# A small helical binder for a phage tail assembly protein

Look first at a single tyrosine. It is the only aromatic residue in the site we are considering, and it sits on a helix right beside a glycine. Around it lie small hydrophobic side chains, several glutamates and a short loop. Our target is a phage tail assembly protein from Desulfovibrio, or possibly one domain of it, and our binder has 70 residues.

Here is the target: MEVRTKVIILGTPLKVKEKEVLELTMREPLVEDMLEAAELAGDMSTAARLEVCTFAHLCDVPLADLLRMRQADYTKLQEAYGFLARSAPREEATCEKQCLSSENAPDGDGGK

And here is the starting binder: SDLRKNAKELLQKMIEAFQENDNARDFFREIAEEYGDELDEEDRELAREALESGDPLLMIIVFAYILKKA

A model of the two together, with the target as the first chain:
Amino acid sequence: MEVRTKVIILGTPLKVKEKEVLELTMREPLVEDMLEAAELAGDMSTAARLEVCTFAHLCDVPLADLLRMRQADYTKLQEAYGFLARSAPREEATCEKQCLSSENAPDGDGGK
Amino acid sequence: SDLRKNAKELLQKMIEAFQENDNARDFFREIAEEYGDELDEEDRELAREALESGDPLLMIIVFAYILKKA
Repeated sequence: MEVRTKVIILGTPLKVKEKEVLELTMREPLVEDMLEAAELAGDMSTAARLEVCTFAHLCDVPLADLLRMRQADYTKLQEAYGFLARSAPREEATCEKQCLSSENAPDGDGGK
Repeated sequence: SDLRKNAKELLQKMIEAFQENDNARDFFREIAEEYGDELDEEDRELAREALESGDPLLMIIVFAYILKKA
């Protein structure tokens, strides 16, 4: 089972573990990821801190490094998370129908 | 706690409610009411903050935290 990912192109280089990076990769959140990120957040967290912790976990970036991100780039993480958290039931259903429609009725004698 | 014992299942259901009908808010509210006696004051404040934000994605994040903390 492949997990979707989304590459986030940063407008400003971000220093991550002493290296400047121009992009981050956020993976599709699994239930396990959300629970693990919540545990990593620790005690006495705000909703905003929980969000940053979750993104740090999904991007595999230290929280302290992510906190130095410009707000405009952080907004891109929020958009990526929203995209990845949403399954594609409409696209998947439509694609399934399109794929079925575009498949010739092979009827078994198509010769492959 | 019952929340902790069922955390994975409840989170899966909340994510499904979000993905299928954008219904994470209603699910979150229902669970917070049903299991309200298991929430301390801090968790209740976090749940209120998430619900007031109107952002179902933040609600999922906060929900996962409450489930793990319980």

Nothing here is measured in a laboratory: every structure and every outcome is a computed prediction.

That tyrosine is the target's Tyr81, and the binder meets it with Leu57 and Ile61 of helix 4. The same helix runs on past the target's Ala47, Leu50, Met34 and Ala38. Binder helix 1 reaches target Val31 and Leu35 at one end, and Ala85 and Arg86 at the other. At each step a script makes a change or two to the best design so far, which we call the reference.

## The faces of helices 1 and 4

We begin with arginine in place of Lys8 and methionine in place of Leu57. Set against the reference, this variant is predicted to be a much weaker binder. On helix 1, Lys8 only grazes the target's Val31 and Leu35, whereas arginine rests on Leu35 and forms a salt bridge with Glu32. Methionine keeps the leucine's contacts with target Tyr81 and Gly82 and extends to Ala85. So added contacts need not mean a better design, though we cannot yet say which change is responsible.

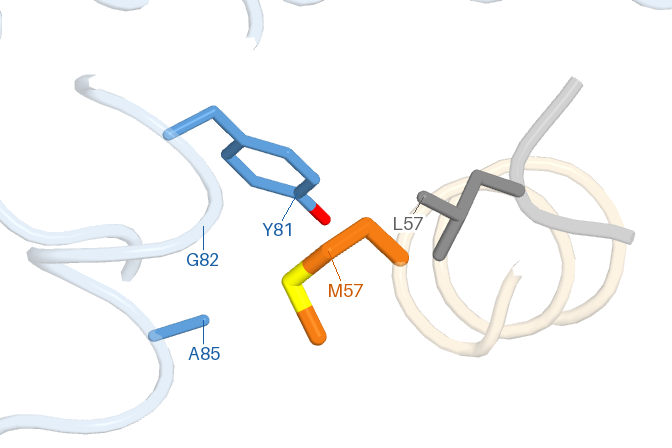
Methionine in place of Leu57 beside target Tyr81, Gly82 and Ala85, with the old side chain gray, the new one orange and target residues blue. Dashes in these pictures mark polar contacts in a single prediction; a bond that most other predictions lack is treated as absent in the text.

Next comes aspartate in place of Phe18, with alanine in place of Leu58. Predicted recognition of the target is far poorer. In the reference, Phe18 of helix 1 lies against the target's Ala85 and Arg86, and Leu58 of helix 4 covers Ala47. The variant cannot be placed reliably on the target. Both changes remove hydrophobic surface, and any attraction between aspartate and Arg86 is apparently no compensation.

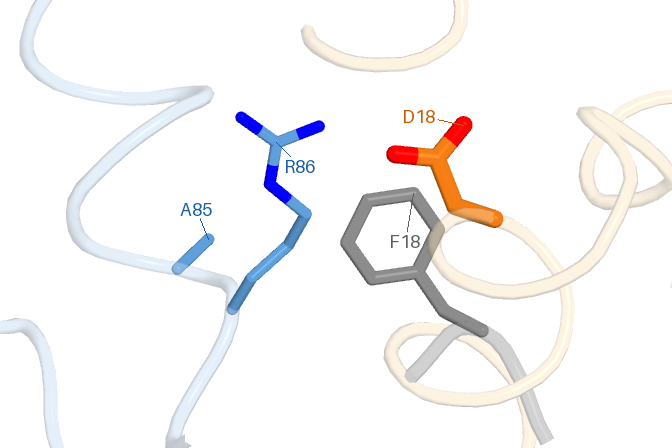
Aspartate in place of Phe18, with target Ala85 and Arg86.

Now take phenylalanine in place of Lys68, near the end of helix 4. We examine predicted binding, and the result is a loss. The ring touches the target's Ala38 and Glu39, as lysine does, but cannot make the salt bridge with Glu39. Elsewhere, binder Tyr65 gains target Ser45 and binder Gln19 loses Arg86. Perhaps a rigid ring gives too little in return for the charge pair.

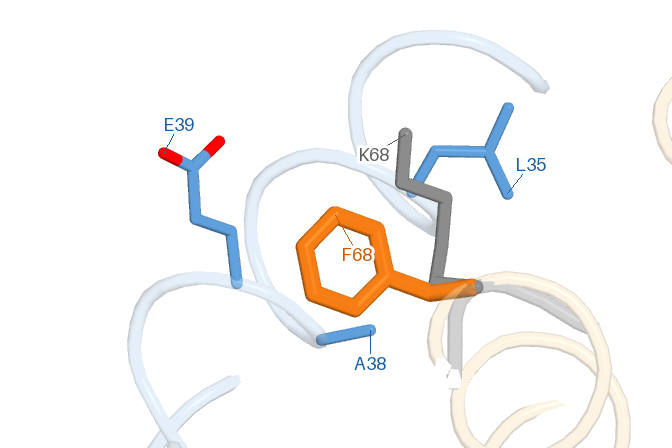
Phenylalanine in place of Lys68, with target Leu35, Ala38 and Glu39.

Alanine in place of Leu11, on helix 1, leaves the binder's predicted hold far looser. Leucine nestles against the target's Val31 and Leu35, and without it no dependable complex emerges. Because this change comes alone, we can infer that the position needs more hydrophobic bulk than a methyl group offers.

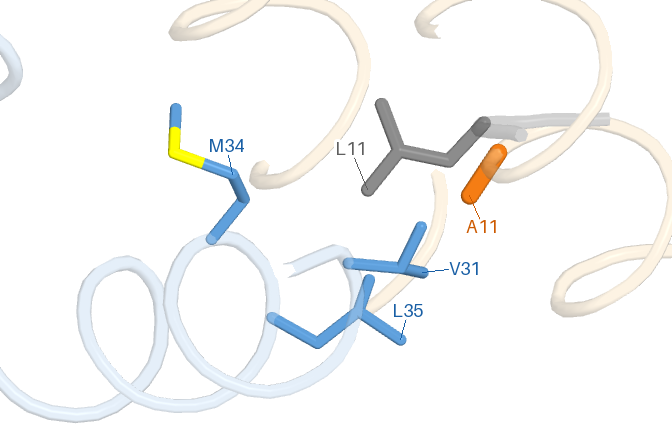
Alanine in place of Leu11, with target Val31, Met34 and Leu35.

With phenylalanine in place of Leu57, the model gives us a much weaker binder than the reference. The ring keeps target Tyr81 and Gly82 and reaches Ala85, while the binder's own Phe18 loses Ala85. A glycine leaves a shallow spot on a helix, and it seems that the shape settling there matters more than the area covered.

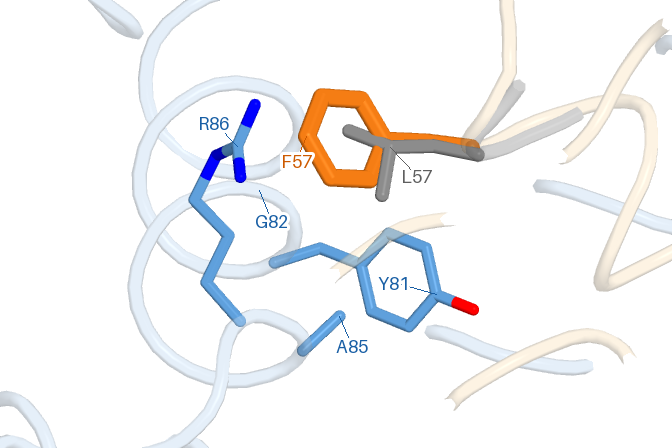
Phenylalanine in place of Leu57, with target Tyr81, Gly82, Ala85 and Arg86.

## Helices 2 and 3, a loop, and the surface around Tyr81

Our reference is still the starting design when we try leucine in place of Glu42 and glutamate in place of Leu57. Computed recognition is far poorer. On helix 3, leucine turns a glancing approach to the target's Met44 into a real contact. Glutamate at 57 still meets Tyr81 and Gly82, but brings a charge to a largely nonpolar spot. That is a plausible cost, although this step cannot separate the two changes.

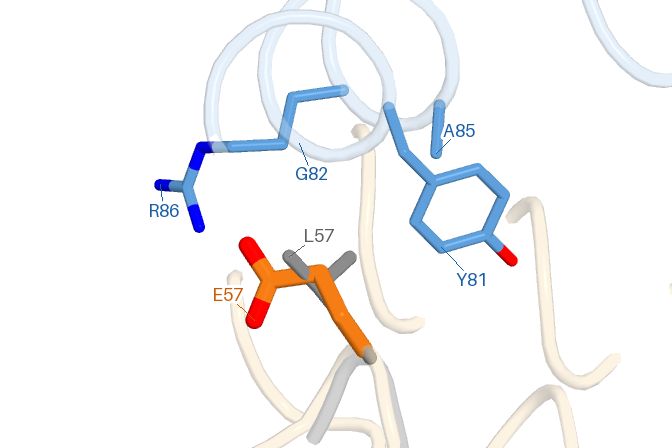
Glutamate in place of Leu57, with target Tyr81, Gly82, Ala85 and Arg86.

For isoleucine in place of Leu39, the predicted result is a gain in binding. Neither side chain keeps steady contact with the target from this binder loop, and binder Gln19 actually stops resting on target Arg86 and Ser87. The contacts do not explain the outcome. We carry Ile39 forward in a new reference.

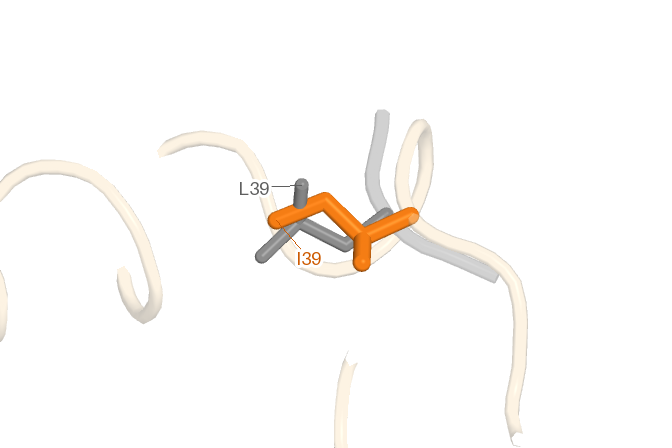
Isoleucine in place of Leu39, with no target residue near enough to draw.

Lysine in place of Glu34, together with proline in place of Leu57, loosens the modelled hold. Binder position 34, on helix 2, has no lasting target contact either way. Proline stays against target Tyr81 and Gly82 and adds a backbone hydrogen bond to Tyr81, while binder Gln12 touches Val31. Its compact ring may fill the space less well than leucine, but the lysine could also contribute.

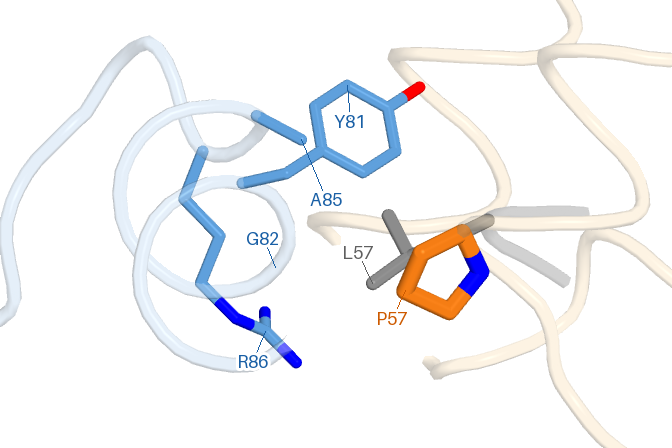
Proline in place of Leu57, with target Tyr81, Gly82, Ala85 and Arg86.

Then we have methionine in place of Gln19 and alanine in place of Leu57. Against the reference, we expect this variant to bind much more weakly. Gln19, on helix 1, hydrogen-bonds to the backbone of the target's Ala85, which a methionine side chain cannot do in the same way. Alanine offers Tyr81 and Gly82 very little surface. The model finds no convincing arrangement, and either change could be the reason.

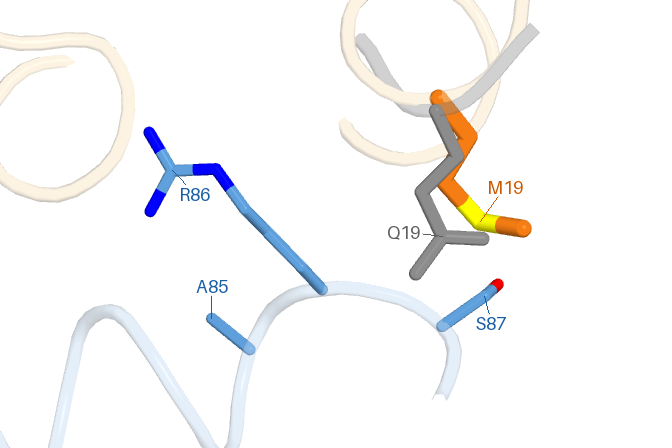
Methionine in place of Gln19, overlaid on the earlier design's pose, with target Ala85, Arg86 and Ser87.

## The target helix from Val31 to Glu39, and its neighbours

Consider arginine in place of Lys8 with methionine in place of Lys68. Predicted recognition is better. Arginine again replaces a marginal contact with a salt bridge to the target's Glu32 and a contact with Leu35. Methionine gives up the salt bridge to Glu39 but keeps Leu35 and Ala38, nonpolar partners that suit a flexible, uncharged chain. Binder Gln12 also gains Val31.

Neither change gets the credit alone, and both enter the reference. Still, we learn that the Glu39 salt bridge is dispensable here, and that methionine at 57 is the likelier cause of the loss in our opening step.

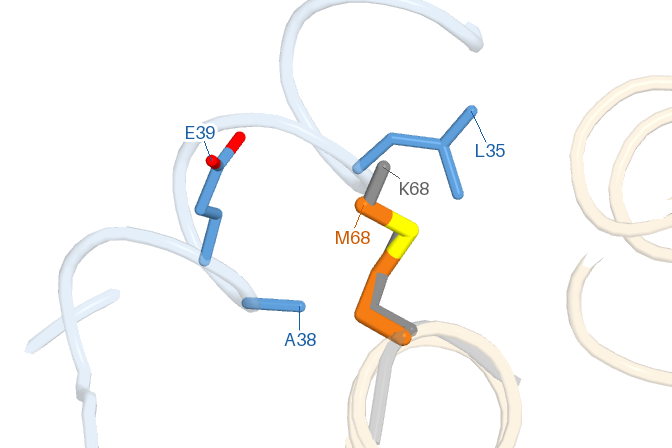
Methionine in place of Lys68, with target Leu35, Ala38 and Glu39.

For isoleucine in place of Leu57, computed binding shows a loss relative to the reference. Isoleucine still touches target Tyr81 and Gly82, but binder Ile61, a turn along the helix, loses Tyr81. These isomers differ only in where they branch, so the result suggests that leucine's exact shape helps seat both residues against the tyrosine.

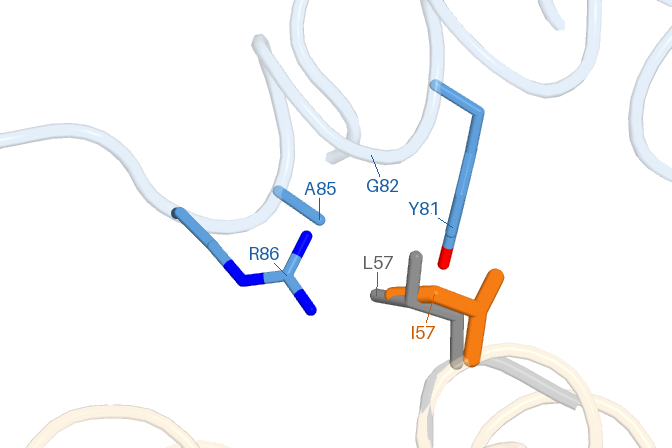
Isoleucine in place of Leu57, with target Tyr81, Gly82, Ala85 and Arg86.

Proline in place of Asp22, with arginine in place of Ala64, leaves the predicted hold far looser. Asp22 sits in a binder loop with no regular target contact, while Ala64 of helix 4 fits against the target's Met34. The variant has no trustworthy position on the target. A long, charged chain may not fit where a methyl group sits, and proline may also strain the loop.

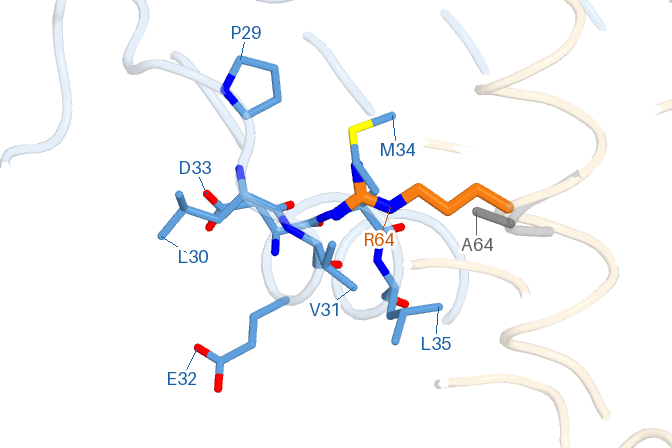
Arginine in place of Ala64, overlaid on the earlier design's pose, with target residues Pro29 through Leu35, including Met34.

The variant with leucine in place of Phe18 and isoleucine in place of Ala64 is modelled as a much weaker binder. Again the complex is too uncertain for us to read new contacts. Leucine removes the ring that lies by target Ala85 and Arg86 in the starting design, and isoleucine adds bulk facing Met34. Both positions stay hydrophobic, so size or shape probably matters at one or both.

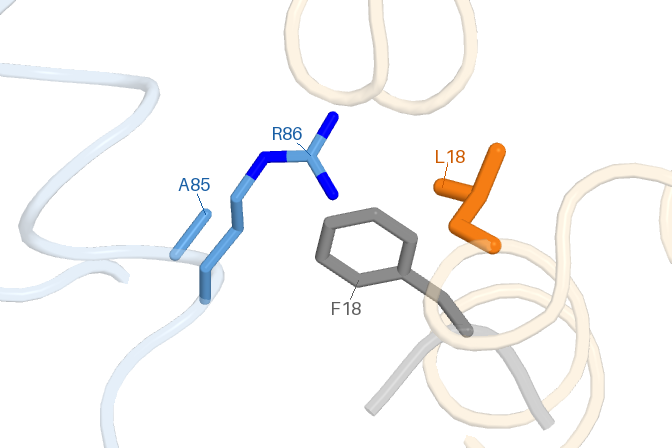
Leucine in place of Phe18, overlaid on the earlier design's pose, with target Ala85 and Arg86.

With histidine in place of Arg8 and tyrosine in place of Leu57, recognition is predicted to be poorer. Histidine touches the target's Val31 and Leu35 but lacks the salt bridge to Glu32. Tyrosine spreads from Tyr81 and Gly82 to Ala85 and Arg86. Meanwhile binder Gln12 loses Val31, and Phe18 loses Ala85, just as it does with phenylalanine at 57. The missing charge pair and the larger ring may both count.

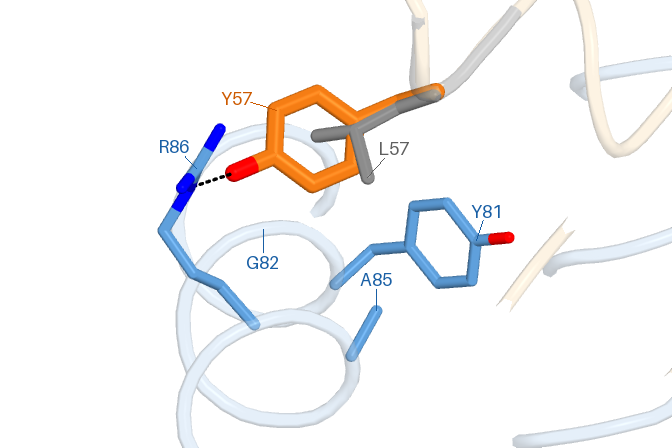
Tyrosine in place of Leu57, with target Tyr81, Gly82, Ala85 and Arg86.

## The rim of the interface

We turn to lysine in place of Glu42 and arginine in place of Lys69. The result for predicted binding is a gain. Binder position 42 has no stable target contact before or after, and position 69, at the end of helix 4, merely brushes target Gly42 and Asp43 in both designs. Elsewhere, binder Glu49 gains a hydrogen bond to the backbone of Ala47, and Tyr65 gains Ala38. Extra positive charge may suit this acidic surface, but no direct contact accounts for the gain. Both changes join the reference.

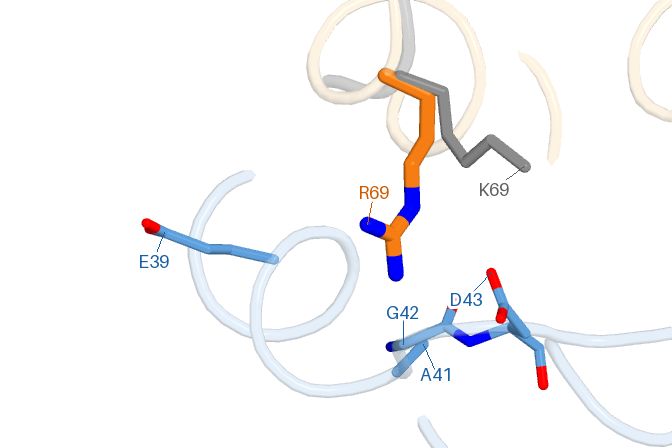
Arginine in place of Lys69, with target Glu39, Ala41, Gly42 and Asp43.

Tyrosine in place of Phe18, with isoleucine in place of Leu57, makes the computed hold looser. Tyrosine keeps the contact with target Arg86 and adds a backbone hydrogen bond to it. Isoleucine keeps Tyr81 but loses Gly82, and although binder Leu58 gains Glu51, Ile61 once more loses Tyr81. Since isoleucine causes a loss on its own, we cannot conclude that Tyr18 does harm.

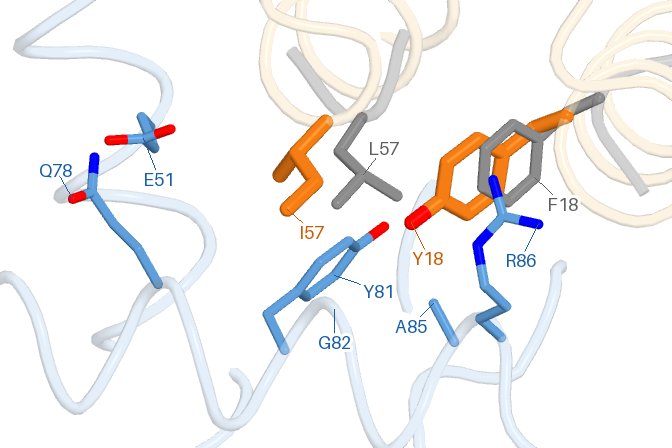
Isoleucine in place of Leu57 and tyrosine in place of Phe18, with target Glu51, Gln78, Tyr81, Gly82, Ala85 and Arg86.

Leucine in place of Ala7, on helix 1, yields a much weaker predicted binder than the reference. Alanine just skims the target's Leu35, and leucine makes no steady contact at all. Binder Ile61, Tyr65 and Leu67 pick up target Met34, Ser45 and Leu35, respectively. But Arg8 loses its salt bridge to Glu32, and Glu49 loses Ala47, hydrogen bond included. Such scattered effects suggest that the added bulk shifts how the helices sit.

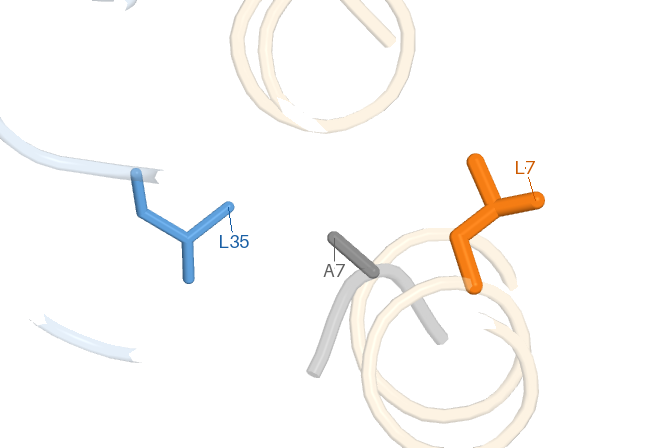
Leucine in place of Ala7, with target Leu35.

## The interface as a whole

The best design carries Arg8, Ile39, Lys42, Met68 and Arg69. Its predicted binding is far better than that of the starting design, and the model is confident about its interface.

Here is its sequence: SDLRKNARELLQKMIEAFQENDNARDFFREIAEEYGDEIDEKDRELAREALESGDPLLMIIVFAYILMRA

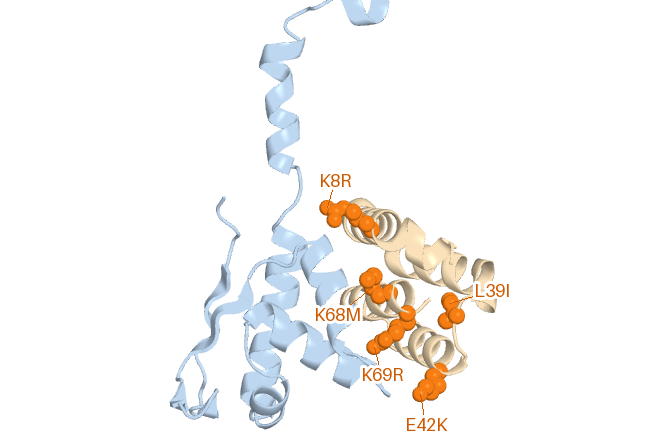
The final complex, with the target pale blue, the binder pale orange and the side chains that differ from the start as orange spheres.

So what does this target want? The predictions favor a closely fitted hydrophobic face, with Leu11 against target Val31 and Leu35, and Leu57 against Tyr81 and Gly82. Those two have the clearest support from single changes. They also favor keeping a ring at binder position 18, Gln19 for its hydrogen bond, Leu58 over target Ala47 and a small Ala64 facing Met34, though that evidence comes from paired changes. Binder Ile61, Val62 and Tyr65 complete the face, with Tyr65 hydrogen-bonding to the backbone of target Gly42 and Met44, but none is varied here.

At the edges, the predictions favor Arg8 reaching target Glu32 in combination with a flexible, nonpolar Met68 over Leu35 and Ala38. They also favor Ile39 and the pairing of Lys42 with Arg69, for reasons that direct contacts do not reveal. They argue against shrinking Leu11, enlarging Ala7 or putting phenylalanine at 68. And they argue most consistently for leaving Leu57 alone, since every variant that replaces it fares worse, even when it touches more of the target.